Editing a nanobody against a Pseudomonas HEAT repeat protein

The target is a HEAT repeat domain-containing protein from Pseudomonas, possibly a single domain of it: MTCKNATLPEILELSPRLEDADPGVRRLALIELADLELPEALPLLVAALRGDPDPGVRGEAARLLEAWEEDAVVDALCAALADPVPAVADSAAQSLGELKEPAVGRRLLPW

The starting nanobody, numbered sequentially along its chain, is: QVQLQESGGGLVQAGGSLRLSCAASGSLSDNYIVGWYRQAPGKQRELVAAISSDGDIYYANSVKGRFTISRDNAANTVYLQMNSLKPEDTAVYYCNVIEFLPDGRYNSYWGQGTQVTVSS

Backbone model:
Amino acid sequence: MTCKNATLPEILELSPRLEDADPGVRRLALIELADLELPEALPLLVAALRGDPDPGVRGEAARLLEAWEEDAVVDALCAALADPVPAVADSAAQSLGELKEPAVGRRLLPW
Amino acid sequence: QVQLQESGGGLVQAGGSLRLSCAASGSLSDNYIVGWYRQAPGKQRELVAAISSDGDIYYANSVKGRFTISRDNAANTVYLQMNSLKPEDTAVYYCNVIEFLPDGRYNSYWGQGTQVTVSS
Repeated sequence: MTCKNATLPEILELSPRLEDADPGVRRLALIELADLELPEALPLLVAALRGDPDPGVRGEAARLLEAWEEDAVVDALCAALADPVPAVADSAAQSLGELKEPAVGRRLLPW
Repeated sequence: QVQLQESGGGLVQAGGSLRLSCAASGSLSDNYIVGWYRQAPGKQRELVAAISSDGDIYYANSVKGRFTISRDNAANTVYLQMNSLKPEDTAVYYCNVIEFLPDGRYNSYWGQGTQVTVSS
């Protein structure tokens, strides 16, 4: 189950909702995308954390990304520690704390 | 910045055919997905067909067997061949490209849409 690549419809039925004007719609789409547990969802979650204008959406992306160990996730969470909204930075810090592997710990040291 | 140019829409009688094109201006990464969506008046936009840069293909059940998606890499263009058209296929058709970047980001591009009208 967890080894399969995304099917196109699972991603593509959700991805337009990431551009919705309503941040509640964008946040729900991120939750649904993360629930798919597919590698194609990862860039969409990272992009939300790095650039969504709504701090609720960025904070949700930070929480959802704790399940991933890829370099792009660690980099995005580390950058989010400097987020101007404290709740987002706190979510990023919590998700980084869930990453306990030694290689990830070395990346955290410069931060 | 990539821009998408849709073409090929128009008025056709039921049972007829049209071929839509979605041409990209500029270079895409090696990792992208192209989706054709349609939206009829008063309805929500729906995914019709898709093709990935790896060649994976999807069709909605309502169009399976009648529509064919294909890609011409040299022309940087994706096509939607629509055969056996029905009045229910009447909609504005949009192409969307999601381009995945090596740094973990993505870009999303939309065409302006092309009208397809199928008369009975």

All structures and binding outcomes here are computational predictions, and none has been measured.

The first mutant carries S108->E in CDR3, and scoring it suggests much poorer binding. The binder's S108 forms a hydrogen bond with the target's E19, whereas the mutant cannot be placed reliably on the target. Glutamate probably replaces that bond with repulsion between like charges.

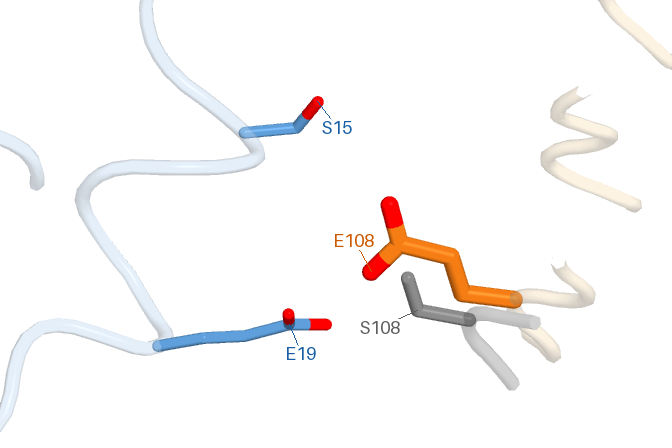
S108->E near the target's S15 and E19, with the old side chain gray, the new one orange and target residues blue. Here and below, any dashes link polar atoms that lie close in one sampled model; the text counts only contacts that most of the models share.

Computationally, the binder carrying A50->L in CDR2 binds far less favorably than the running best, still the starting design. Its alanine only grazes the target's L8 and L12, and leucine leaves the binding mode uncertain. Light contact need not mean spare room, and the larger side chain may not fit.

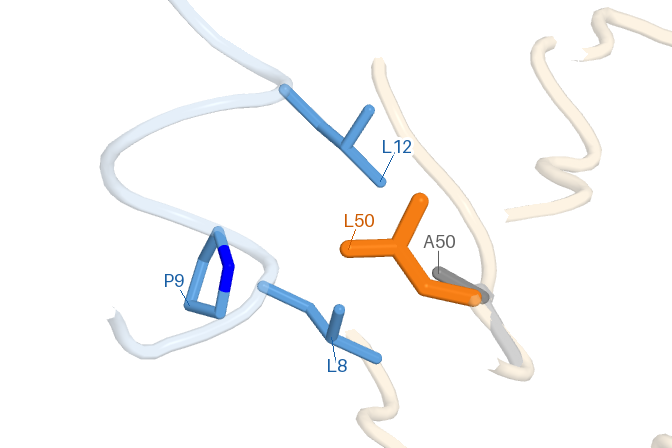
A50->L, laid onto the earlier design's pose, with the target's L8, P9 and L12.

Introduced together into CDR3, R105->F and Y106->I give a predicted affinity that is severely compromised. Before the edits, the binder's R105 brushes the target's P43, and its Y106 rests against the target's L44 and A47. Afterward, no dependable arrangement emerges. Losing the ring at 106 could be responsible, but the two edits cannot be separated.

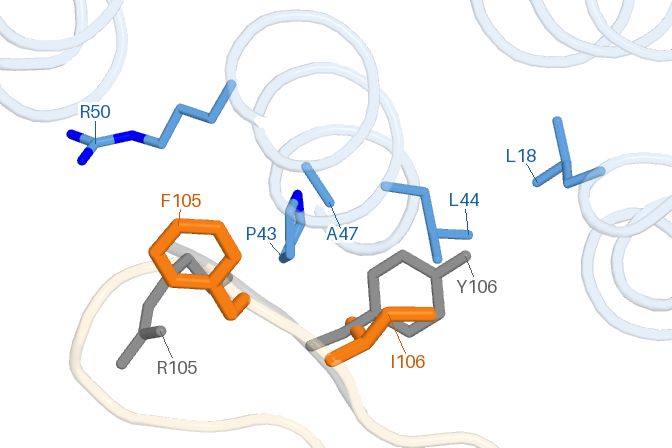
R105->F and Y106->I with the target's L18, P43, L44, A47 and R50.

On the next prediction, S52->L in CDR2 would make binding much weaker. Serine sits at the edge of the target's L8, and with leucine the model finds no convincing complex. A hydrophobic neighbor might seem to suit L8, but this position appears to need something small.

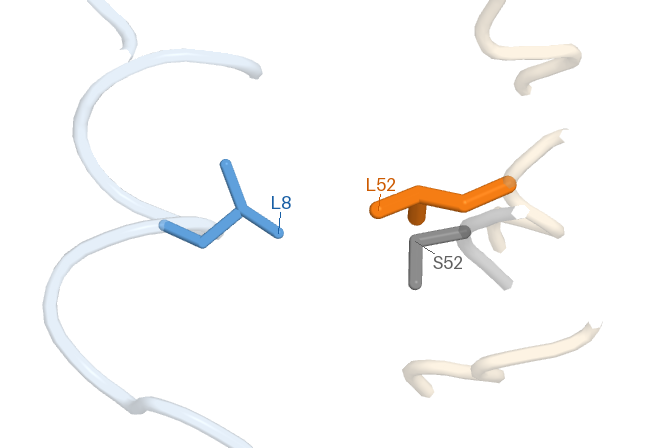
S52->L beside the target's L8.

Scoring Y106->W suggests far poorer binding. The tyrosine's contacts with the target's L44 and A47 give way to an unresolved interface. Tryptophan is also aromatic, so this surface seems to be selective about size and shape.

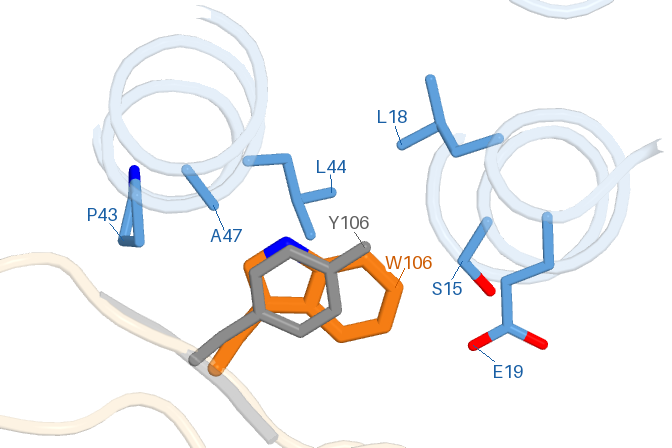
Y106->W with the target's S15, L18, E19, P43, L44 and A47.

Computationally, the binder carrying A50->Y compares very unfavorably with the running best. Alanine's light contact with the target's L8 and L12 is again replaced by no trustworthy placement. That both an aliphatic and an aromatic replacement do this points to a lack of space.

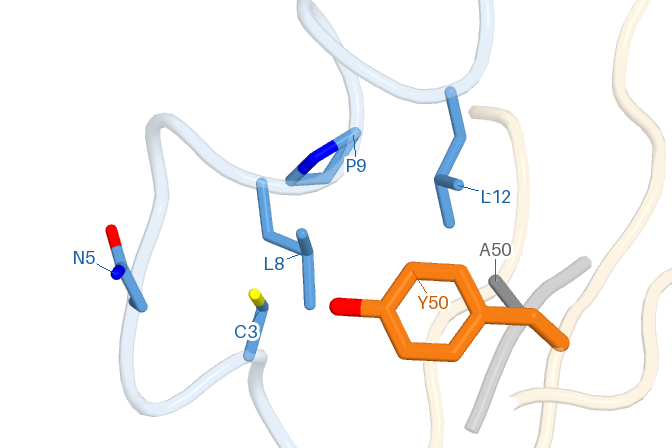
A50->Y with the target's C3, N5, L8, P9 and L12.

Introduced together, I33->L in CDR1 and R105->Y in CDR3 give a greatly improved predicted affinity. Leucine keeps isoleucine's contacts with the target's L8 and L12 and also reaches its I11. Tyrosine lies against the target's R50, where arginine only skimmed P43, and the binder's D103 gains a backbone hydrogen bond to R50. Removing a positive charge near that arginine may help, as may fuller hydrophobic contact at 33, but neither edit can be credited alone. Both are carried into the new running best.

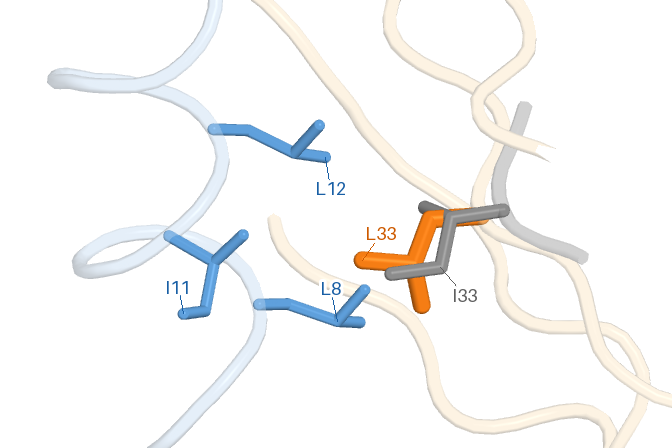
I33->L with the target's L8, I11 and L12.

On the next prediction, L33->F would make binding stronger. Phenylalanine retains the target's L8, I11 and L12 and extends to its T7 and E40. The broader ring seems to cover this largely hydrophobic patch better, even though the binder's Y58 loses contact with L8. F33 joins the running best.

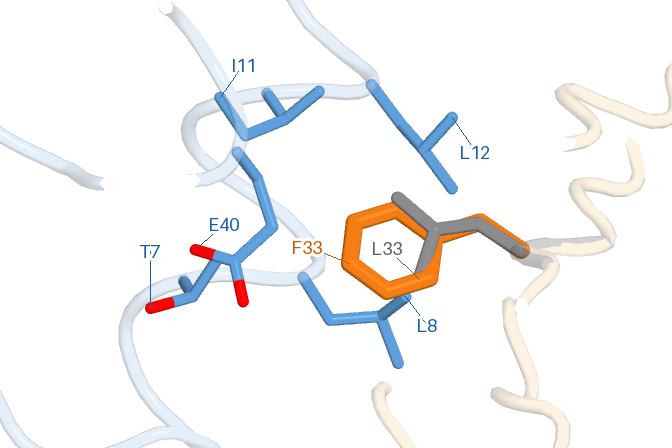
L33->F with the target's T7, L8, I11, L12 and E40.

Scoring S52->R with Y58->V, both in CDR2, suggests much poorer binding. Arginine only grazes the target's L8 and E40, and valine keeps tyrosine's contact with the target's P9. The binder's Y105 gains a hydrogen bond to the target's R50, but its F33 loses I11 and E40, and its A50 loses L8. Crowding at 52 would agree with the leucine result there, though the smaller residue at 58 may also contribute.

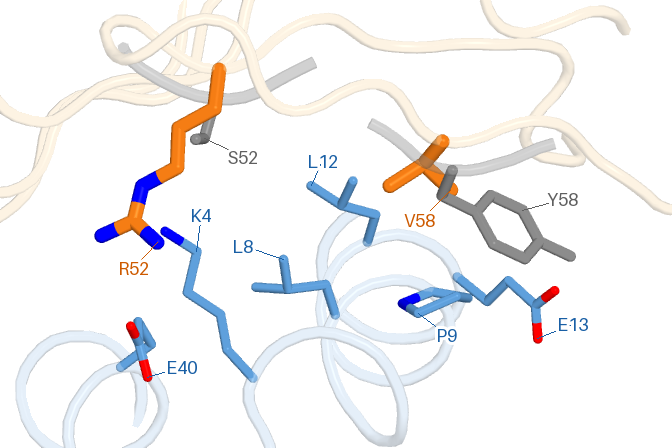
S52->R and Y58->V with the target's K4, L8, P9, L12, E13 and E40.

Computationally, the binder carrying G104->L in CDR3 binds more favorably than the running best. Glycine offers a backbone hydrogen bond to the target's R50. Leucine preserves it and settles against the target's L42, P43, V46 and A72, probably burying a nonpolar patch that glycine cannot cover. This edit is carried forward.

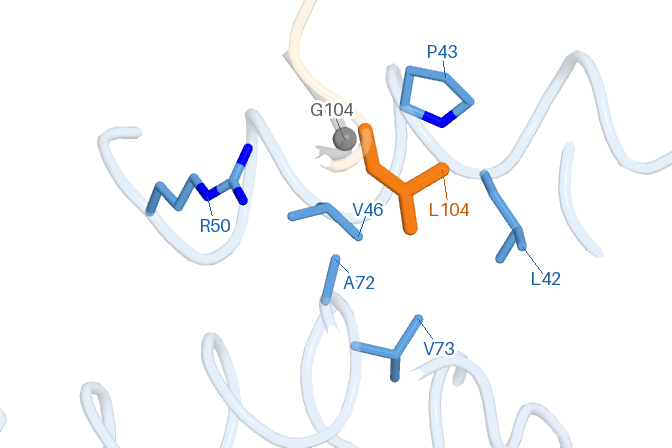
G104->L with the target's L42, P43, V46, R50, A72 and V73.

Introduced into CDR2, D56->N leaves the predicted affinity essentially conserved. Aspartate lies against the target's K4, while asparagine has only glancing contact with K4, N5 and L8. The binder's F33 also loses the target's T7 and E40. The negative charge at 56 therefore seems dispensable, and the running best is unchanged.

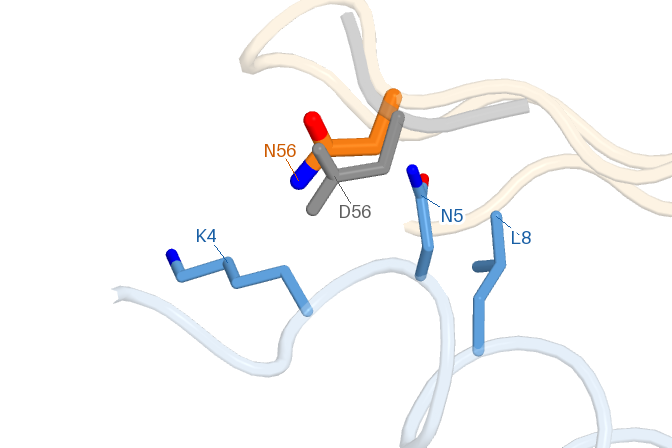
D56->N with the target's K4, N5 and L8.

On the next prediction, F33->L with I98->L in CDR3 would make little difference to binding. Position 33 gives up the target's T7 and E40, while L98 sits firmly against the target's L12, where isoleucine only brushed L12 and S15. The binder's Y58 regains L8, and its D56 loses K4. Since phenylalanine outperforms leucine in the single edit, L98 may be compensating, but it is not tested alone. Neither edit is kept.

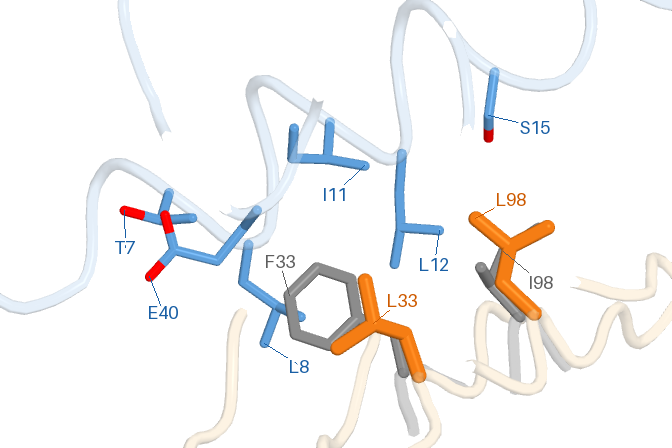
F33->L and I98->L with the target's T7, L8, I11, L12, S15 and E40.

Scoring I57->V in CDR2 suggests roughly unchanged binding. Isoleucine lightly touches the target's N5 and L8, valine only L8, and the binder's D56 slips away from the target's K4. This position looks peripheral enough to tolerate trimming, and the running best keeps isoleucine.

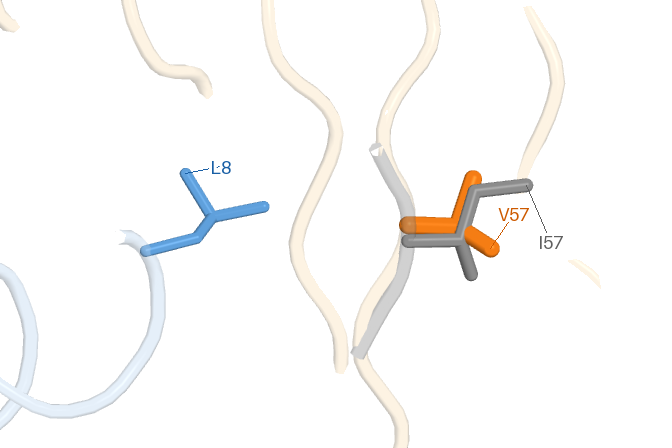
I57->V beside the target's L8.

Computationally, the binder carrying F33->W compares unfavorably with the running best. Tryptophan keeps the target's L8 and L12 but misses T7, I11 and E40. The binder's A50 also loses L8, and its D56 loses K4. The benefit of added size appears to peak at phenylalanine, with the double ring too bulky to seat as well.

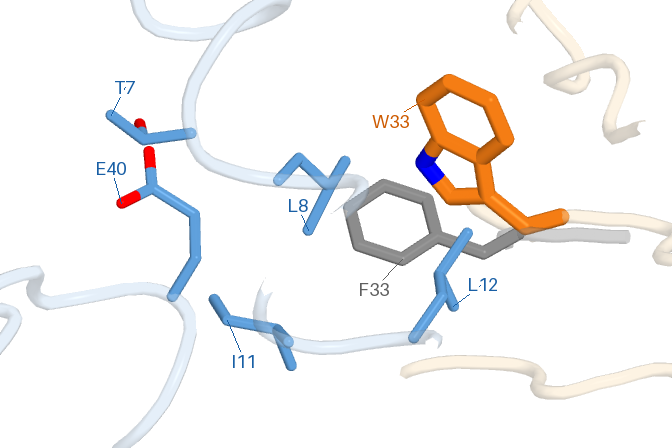
F33->W with the target's T7, L8, I11, L12 and E40.

Introduced into CDR3, F100->W compromises the predicted affinity. Phenylalanine contacts the target's E40 and P43, whereas tryptophan contacts P43 and L44. Meanwhile, the binder's F33 loses I11 and E40, and its A50 loses L8, suggesting that the larger ring disturbs the neighboring fit.

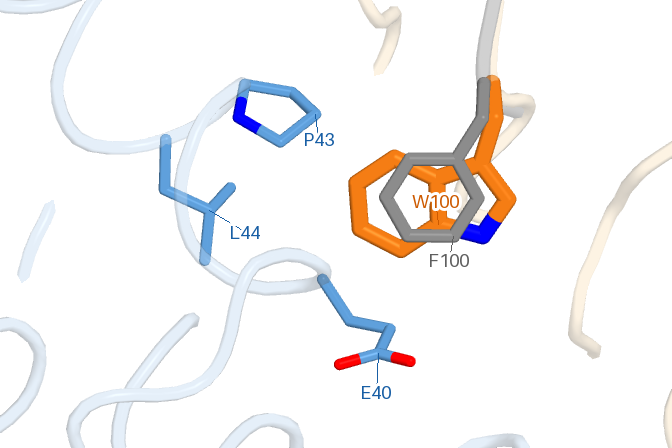
F100->W with the target's E40, P43 and L44.

On the next prediction, F33->L with F100->D would make binding weaker. The binder shifts on the target: aspartate meets M1 instead of E40 and P43, and L33 holds only T7 and L12. The binder's D56 gains a backbone hydrogen bond to T7, and its Y58 also meets T7, but A50 loses the target's L8, D56 its K4 and L104 its V46. Repulsion from the target's E40 is plausible, although the simultaneous loss of both rings prevents assigning the cause.

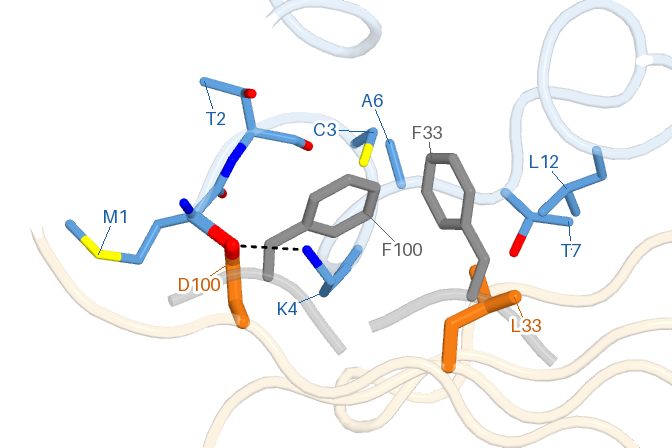
F33->L and F100->D with the target's M1, T2, C3, K4, A6, T7 and L12.

The best design overall carries I33->F, G104->L and R105->Y. It has a confidently modelled interface and is predicted to bind far better than the start.

Its sequence is: QVQLQESGGGLVQAGGSLRLSCAASGSLSDNYFVGWYRQAPGKQRELVAAISSDGDIYYANSVKGRFTISRDNAANTVYLQMNSLKPEDTAVYYCNVIEFLPDLYYNSYWGQGTQVTVSS

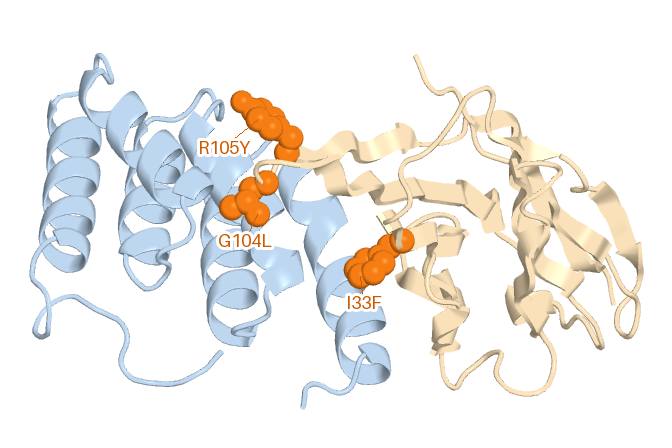
The final complex, with the target pale blue, the binder pale orange and side chains that differ from the start as orange spheres.

Against this target, the predictions favor closely fitted hydrophobic side chains on two helical surfaces. For the target's L8, I11 and L12, they favor phenylalanine at binder position 33, with small residues at 50 and 52. The binder's Y37, L47, Y58 and W110 cover the adjoining stretch from P9 to P16, and its D54 forms a salt bridge with the target's K4, though these roles are not tested individually.

For the target's surface from E40 to R50, the predictions favor phenylalanine at binder position 100, leucine at 104 and tyrosine at 106. Tyrosine at 105 and backbone hydrogen bonds from 103 and 104 engage the target's R50, although the benefit of Y105 is not isolated. The target's E19 appears to suit neutral hydrogen bond donors, here the binder's S108 and W110.

The predictions argue against bulk at binder positions 50 and 52, tryptophan at 33, 100 or 106, and negative charge at 108 and possibly 100. Conservative edits at 56 and 57 appear tolerated but bring no predicted gain.